# Designing a minibinder against an acyl carrier protein from Periweissella

The site on this acyl carrier protein from Periweissella poses a mixed chemical problem. It is a largely helical surface crowded with aspartate and glutamate, with a few hydrophobic side chains exposed among them. A binder has to cover the greasy patches without leaving the neighbouring carboxylates cut off from both water and polar partners.

Target sequence: MTKQDIYNTISASIMEQFNLSADKIKPELNFLNDIDADSIDFVELVLDLEDHFDVEIPDEDAEKLVTLQNTVDYIADKKGITA

Starting design, an 88-residue minibinder: SNSFLTKREKKELKIVNELIDELEELAEKLVKDPDLSDKEIQKKVKNATKKDLDEMKERKFSEEIIKEFLRRYKELKRKLKKELKKRN

The two are predicted to dock like this:
Amino acid sequence: MTKQDIYNTISASIMEQFNLSADKIKPELNFLNDIDADSIDFVELVLDLEDHFDVEIPDEDAEKLVTLQNTVDYIADKKGITA
Amino acid sequence: SNSFLTKREKKELKIVNELIDELEELAEKLVKDPDLSDKEIQKKVKNATKKDLDEMKERKFSEEIIKEFLRRYKELKRKLKKELKKRN
């Protein structure tokens, strides 16, 4: 598993959950500013990430997941993935 | 702890406890309905939770109490996912 694999997986989840087209997917995609996601949608995203990647995301860490790239970097770090 | 909450926040927390209890009862009832798919059950619980959150925001509940509600919802959703796996 690479960082690109993580990026593609999270991107697919976001596109399905928020009905976004692929042209909206960019590393700087901001969950609050670029997607009309409420706090419930964000909780759902975090839970989906925990299940898919078999990780635990504490609430204080979840609050720091602001962009797509930010989230990819977090998961990669938790999984020990550098490339 | 609750000892650091304002008098208003203690009232708000009591309301949150009642809302979470109602969401748990709803989820339990839906899981027992054989005509509902896992996806339909999760959507119904999610929609009910969104309505509760919208109402709390309109009533200007404190951010600390809203964060507690969201934490409790996260726990409820994890439990729901486990219950859905058992029935399948």

The binder faces the target with its second and third helices. Each trial makes one substitution in the current lead, the best design so far, and is compared with it. All structures and outcomes here are computed, not measured, and real binding may differ.

## Trial 1: R to Q at position 78

With R to Q at position 78, predicted binding is essentially unchanged. On binder helix 3, R78 lies against target L47 and forms a salt bridge with E50. The neutral Q78 touches target E56 instead, but the whole binder also docks differently, so this is not a clean test of the salt bridge. The starting design remains the current lead.

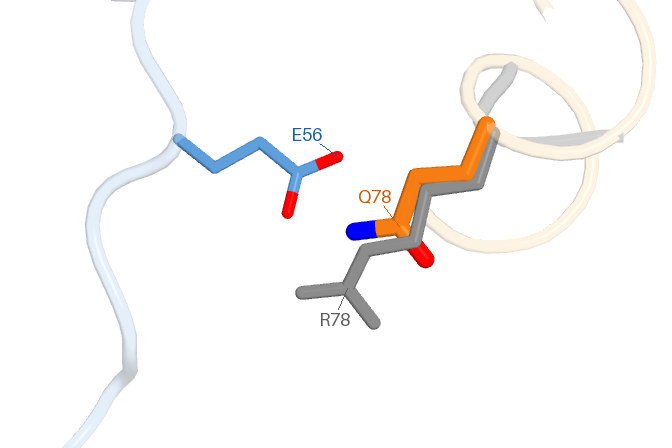
R to Q at position 78 near target E56, with the old binder overlaid on the new pose, the old side chain in gray, the new one in orange and the target in blue. Each close-up shows one of several predicted models, with close polar atoms joined by dashes; the text counts only contacts that most of the models share.

## Trial 2: K to R at position 67

Changing K to R at position 67 leaves predicted affinity about level. K67, on helix 3, pairs with target E63, whereas R67 hydrogen-bonds to target S39 and rests against I40. The binder again settles in another orientation, so the new partners cannot be put down to side-chain chemistry alone. K67 stays.

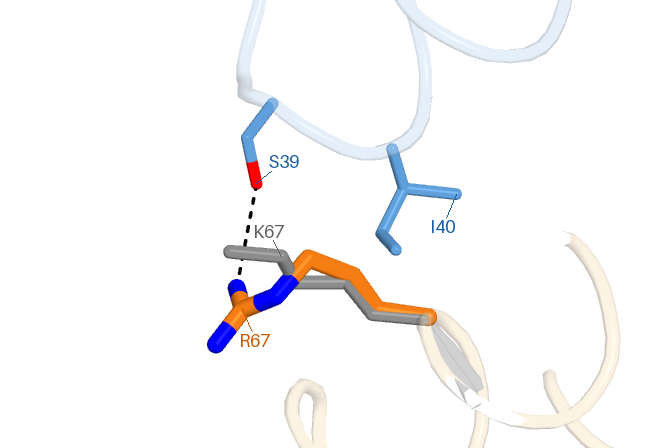
K to R at position 67 with target S39 and I40, the old binder superimposed on the new pose.

## Trial 3: K to Y at position 50

Predicted affinity falls sharply with K to Y at position 50. From helix 2, K50 forms salt bridges with target D38 and D41 while also touching I40. Y50 hydrogen-bonds to both aspartates and lies against D38 and I40, but it brings no charge. The binder also loses the K67 salt bridge to target E63 and the Y73 contact with target I40. A neutral hydroxyl appears to be a poor replacement for a cation between neighbouring carboxylates, and the substitution is dropped.

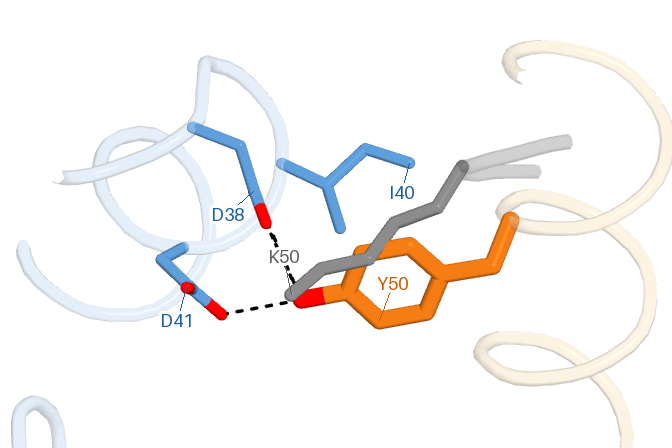
K to Y at position 50, with target D38, I40 and D41.

## Trial 4: K to L at position 50

The variant with K to L at position 50 underperforms in silico. Leucine keeps the contact with target I40, and binder L70 now reaches I40 too, but the salt bridges to target D38 and D41 disappear. Both replacements at this position preserve hydrophobic contact and remove the charge, which suggests that the charge is what matters. K50 is retained.

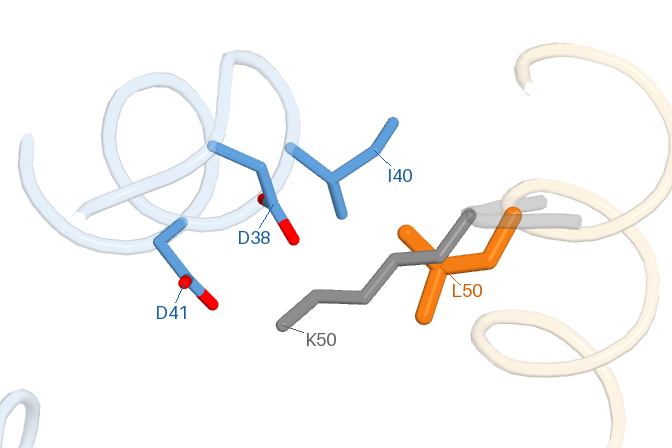
K to L at position 50 beside target D38, I40 and D41.

## Trial 5: L to Y at position 70

Predicted binding is reduced by L to Y at position 70. L70, on helix 3, sits against target S39, and the larger Y70 extends to I40 as well. The contacts alone do not explain the decline, though a rigid aromatic ring may fit this spot less well than a branched aliphatic chain. The current lead keeps L70.

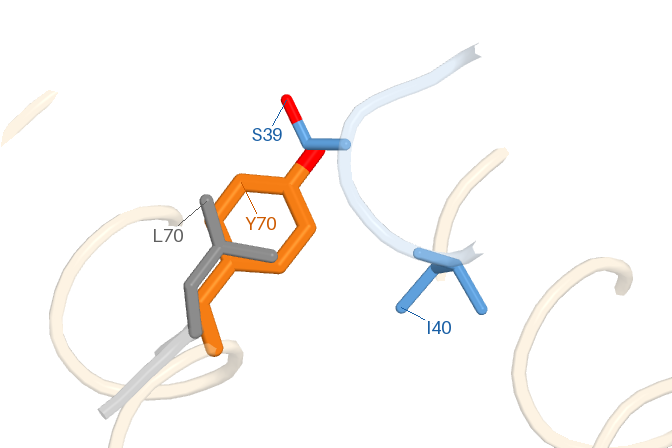
L to Y at position 70, with target S39 and I40.

## Trial 6: L to Q at position 53

L to Q at position 53 makes little difference to predicted binding. L53, on helix 2, touches target I40. Glutamine maintains that contact and adds a hydrogen bond to target S39, which may offset its weaker hydrophobic character. The position tolerates this polar side chain, but the substitution is not adopted.

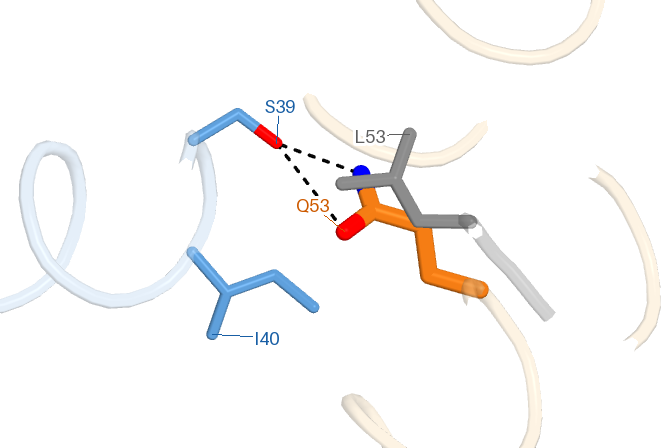
L to Q at position 53 next to target S39 and I40.

## Trial 7: K to P at position 81

With K to P at position 81, predicted affinity falls. K81, late in helix 3, forms salt bridges with target D48 and D51, while P81 makes no lasting contact with the target. Proline also lacks the backbone NH needed for helical hydrogen bonding, so lost charge and a disturbed helix could both contribute. The starting design is still the current lead.

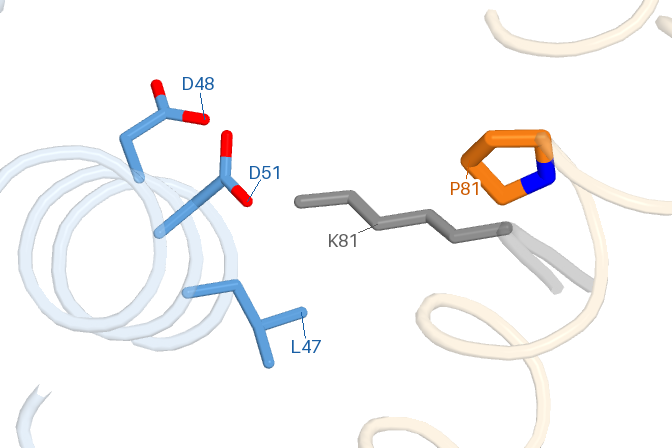
K to P at position 81, with target L47, D48 and D51.

## Trial 8: T to A at position 49

The design with T to A at position 49 outperforms the current lead in silico. Both residues touch target I40 from helix 2, and the differences lie around them. Binder L53 gains contact with target D38 and S39, while binder K46 loses its contact with I40 and its salt bridge with D41. Binder D54 also comes close to target D38, a like-charge pairing that would normally be unfavourable.

Alanine is smaller than threonine and more at home in a helix, so it may let helix 2 seat better against I40, although the mixed contact changes do not establish this. The A49 design becomes the current lead.

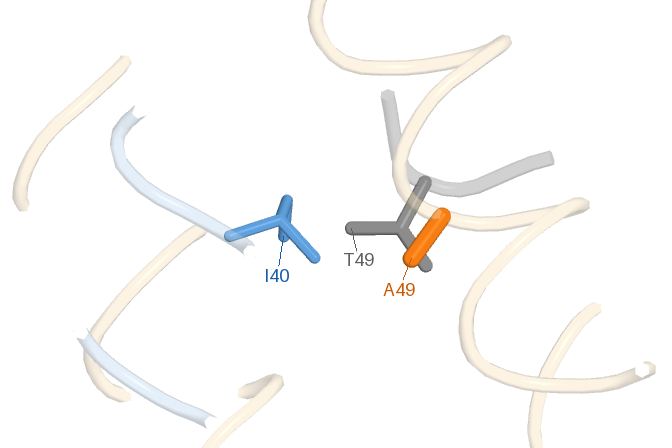
T to A at position 49 facing target I40.

## Trial 9: K to R at position 81

Predicted affinity rises with K to R at position 81. R81 keeps the lysine's salt bridges to target D48 and D51, adds one to E44 and lies against L47. Binder K85 also pairs with target D51, while binder L53 loses touch with target S39. Arginine's longer reach and broad guanidinium group probably suit this cluster of carboxylates, letting one side chain span it while covering the leucine. The current lead now carries both A49 and R81.

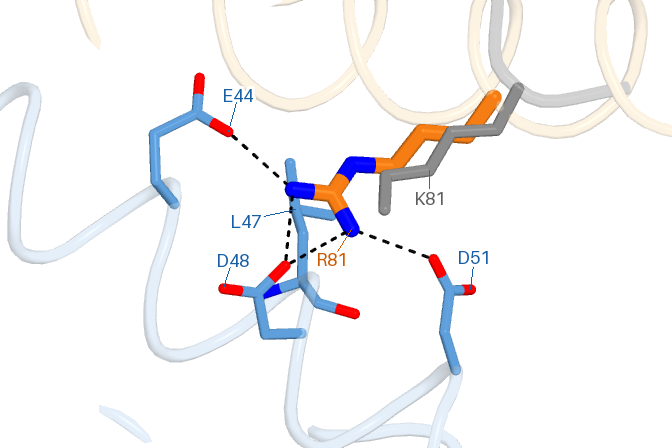
K to R at position 81 among target E44, L47, D48 and D51.

## Trial 10: Y to W at position 73

Y to W at position 73 underperforms by a wide margin in silico. Y73, on helix 3, covers target I40 and V43 and hydrogen-bonds to E44. Tryptophan keeps the hydrophobic contacts but not the hydrogen bond. Binder L53 loses target D38 and binder L70 loses target I40, although binder K46 recovers its salt bridge with D41. The missing hydroxyl and the bulkier ring are both plausible causes, and this trial cannot separate them. Y73 stays.

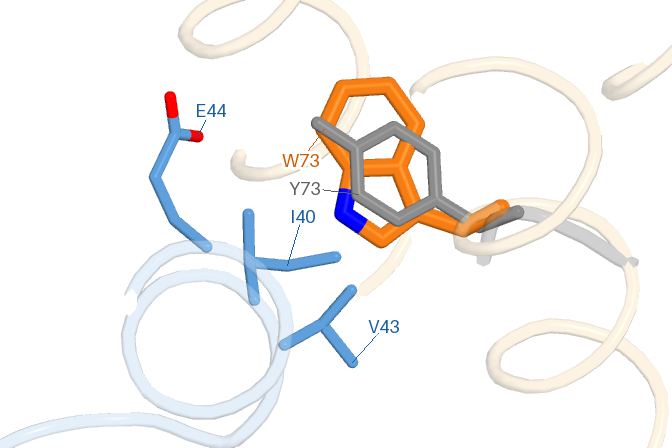
Y to W at position 73, with target I40, V43 and E44.

## Trial 11: N to D at position 47

Predicted binding holds steady with N to D at position 47. This binder position is on helix 2, but neither residue makes a persistent contact with the target. The added negative charge is presumably too far from the acidic surface to matter, and it is not carried forward.

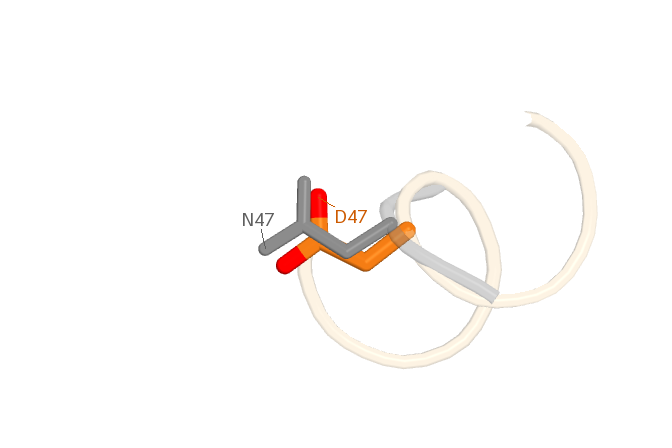
N to D at position 47, with no target residue near enough to be drawn.

## Trial 12: R to G at position 81

R to G at position 81 reduces predicted binding. Without a side chain, the position gives up its salt bridges to target E44, D48 and D51 and its contact with L47. Glycine, like proline, is also a poor helix former. Even so, the order of arginine above lysine, with both neutral variants behind their parents, fits a need for a long cation here. R81 is retained.

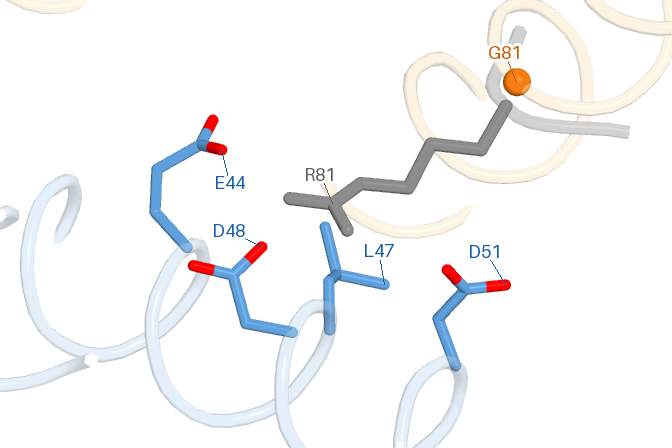
R to G at position 81, with target E44, L47, D48 and D51.

## Trial 13: K to M at position 77

After K to M at position 77, predicted affinity is about the same. K77, on helix 3, lies along target E44 and L47 and forms a salt bridge with E44. Methionine keeps only L47, while binder K46 regains contact with target I40. The charge may be dispensable because binder Y73 and R81 already engage target E44. The current lead is unchanged.

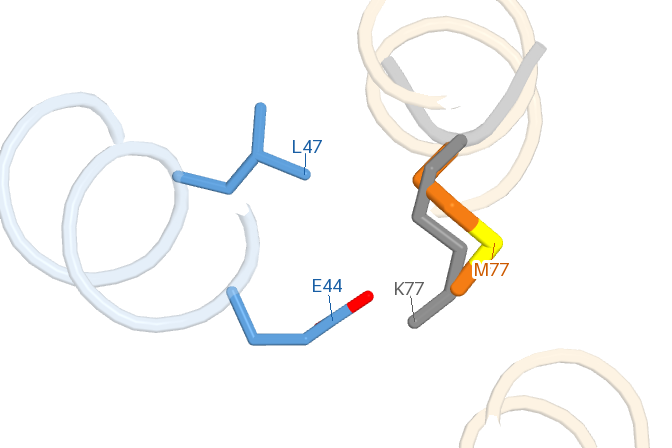
K to M at position 77 beside target E44 and L47.

## Trial 14: D to A at position 21

D to A at position 21 performs on a par with the current lead in silico. The position is on helix 1, and neither residue engages the target. A salt bridge between binder K67 and target E63 reappears, but neither it nor the removal of a distant negative charge brings a clear predicted gain. D21 stays.

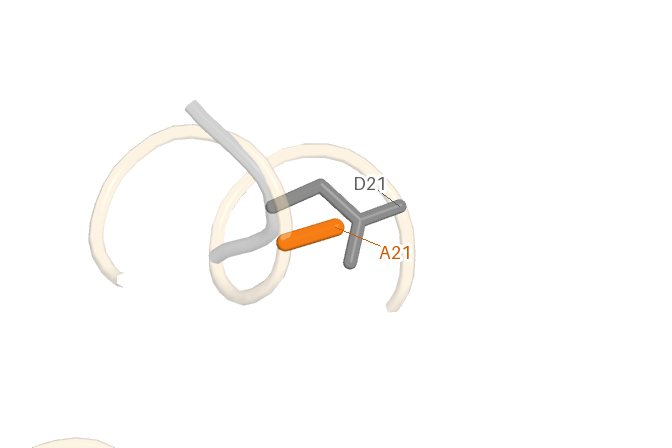
D to A at position 21, which has no target residue within drawing range.

## Trial 15: R to Y at position 71

Predicted binding is unchanged by R to Y at position 71. Both side chains, on helix 3, only graze target D59. With so little contact, it seems to matter little whether the residue is cationic or aromatic. The current lead keeps R71.

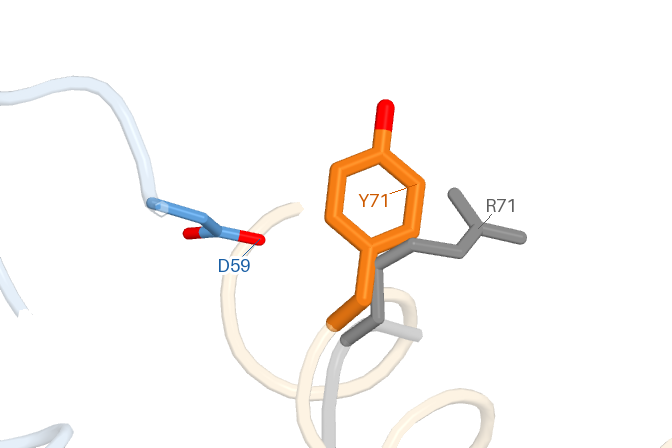
R to Y at position 71 near target D59.

## Trial 16: L to I at position 70

L to I at position 70 leaves predicted affinity much as it was. In the current lead, L70 touches both target S39 and I40, and isoleucine does the same. An aliphatic side chain of equal size appears to serve despite its different branching. The substitution is not taken up.

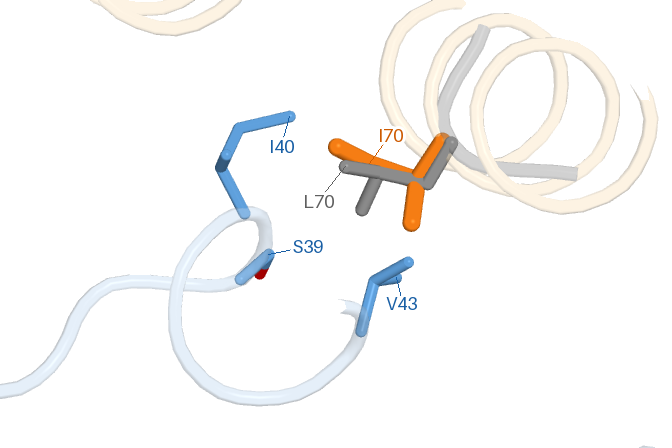
L to I at position 70, with target S39, I40 and V43.

## Trial 17: R to K at position 78

With R to K at position 78, predicted binding shows no real change. Lysine reproduces arginine's contact with target L47 and its salt bridge with E50. Elsewhere, binder K67 pairs with target E63 and binder K74 with target E50, while binder K85 lets go of target D51. Either cation seems to serve here, in contrast to position 81. R78 remains.

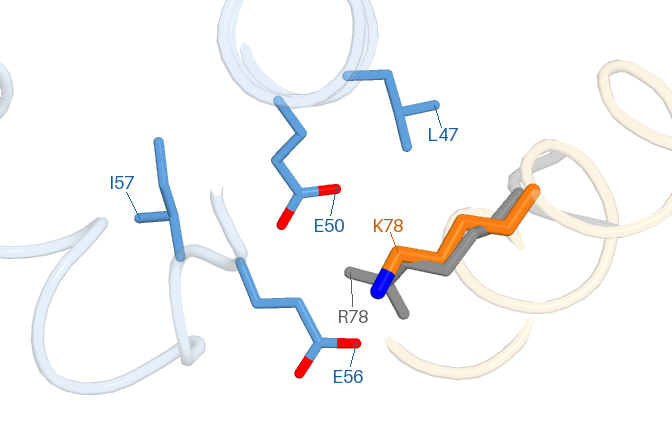
R to K at position 78, with target L47, E50, E56 and I57.

## Trial 18: L to H at position 70

Predicted affinity drops with L to H at position 70. Histidine touches and hydrogen-bonds to target S39 but loses I40, and binder L53 no longer reaches target D38. Tyrosine also fared worse here while touching I40, so that lost contact is unlikely to be the whole explanation. Together with the isoleucine result, the pattern suggests a preference for aliphatic side chains over polar rings. L70 is retained.

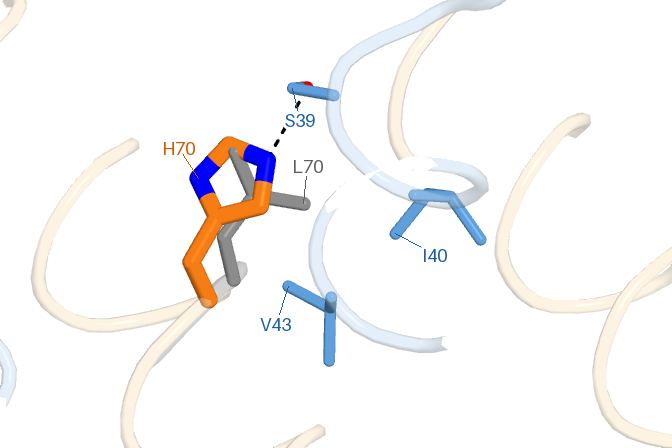
L to H at position 70, with target S39, I40 and V43.

## The final design

The best design combines T to A at position 49 with K to R at position 81. It far outperforms the starting design in silico, and its interface is predicted with confidence.

Final sequence: SNSFLTKREKKELKIVNELIDELEELAEKLVKDPDLSDKEIQKKVKNAAKKDLDEMKERKFSEEIIKEFLRRYKELKRKLRKELKKRN

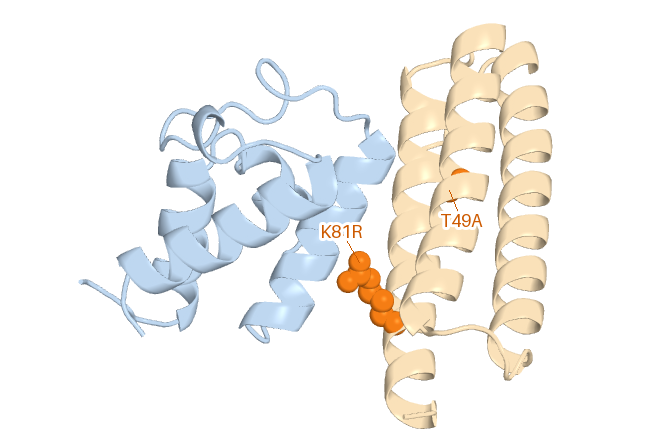
The final complex, with the target in pale blue, the binder in pale orange and the side chains changed from the start as orange spheres.

## What this target wants from a binder

The predictions favor close hydrophobic cover of target I40 and V43, flanked by well-placed cations. Around I40, they favor a small alanine at binder position 49, leucine or isoleucine at 70, and leucine or glutamine at 53. Tyrosine at 73 both covers the patch and hydrogen-bonds to target E44.

The charges with the clearest support are binder K50, between target D38 and D41, and binder R81, spanning target E44, D48 and D51. Binder K74 touches target V43 and L47, hydrogen-bonds to the I57 backbone and pairs with D59, but its importance is untested. Other charges look more negotiable: position 77 accepts methionine, 78 accepts lysine, and the peripheral 71 accepts tyrosine.

The predictions argue against neutral residues at binder position 50, polar rings at 70, tryptophan at 73, and proline or glycine at 81. Added contacts alone do not guarantee better predicted binding, and the charge changes tried away from the interface leave it unchanged.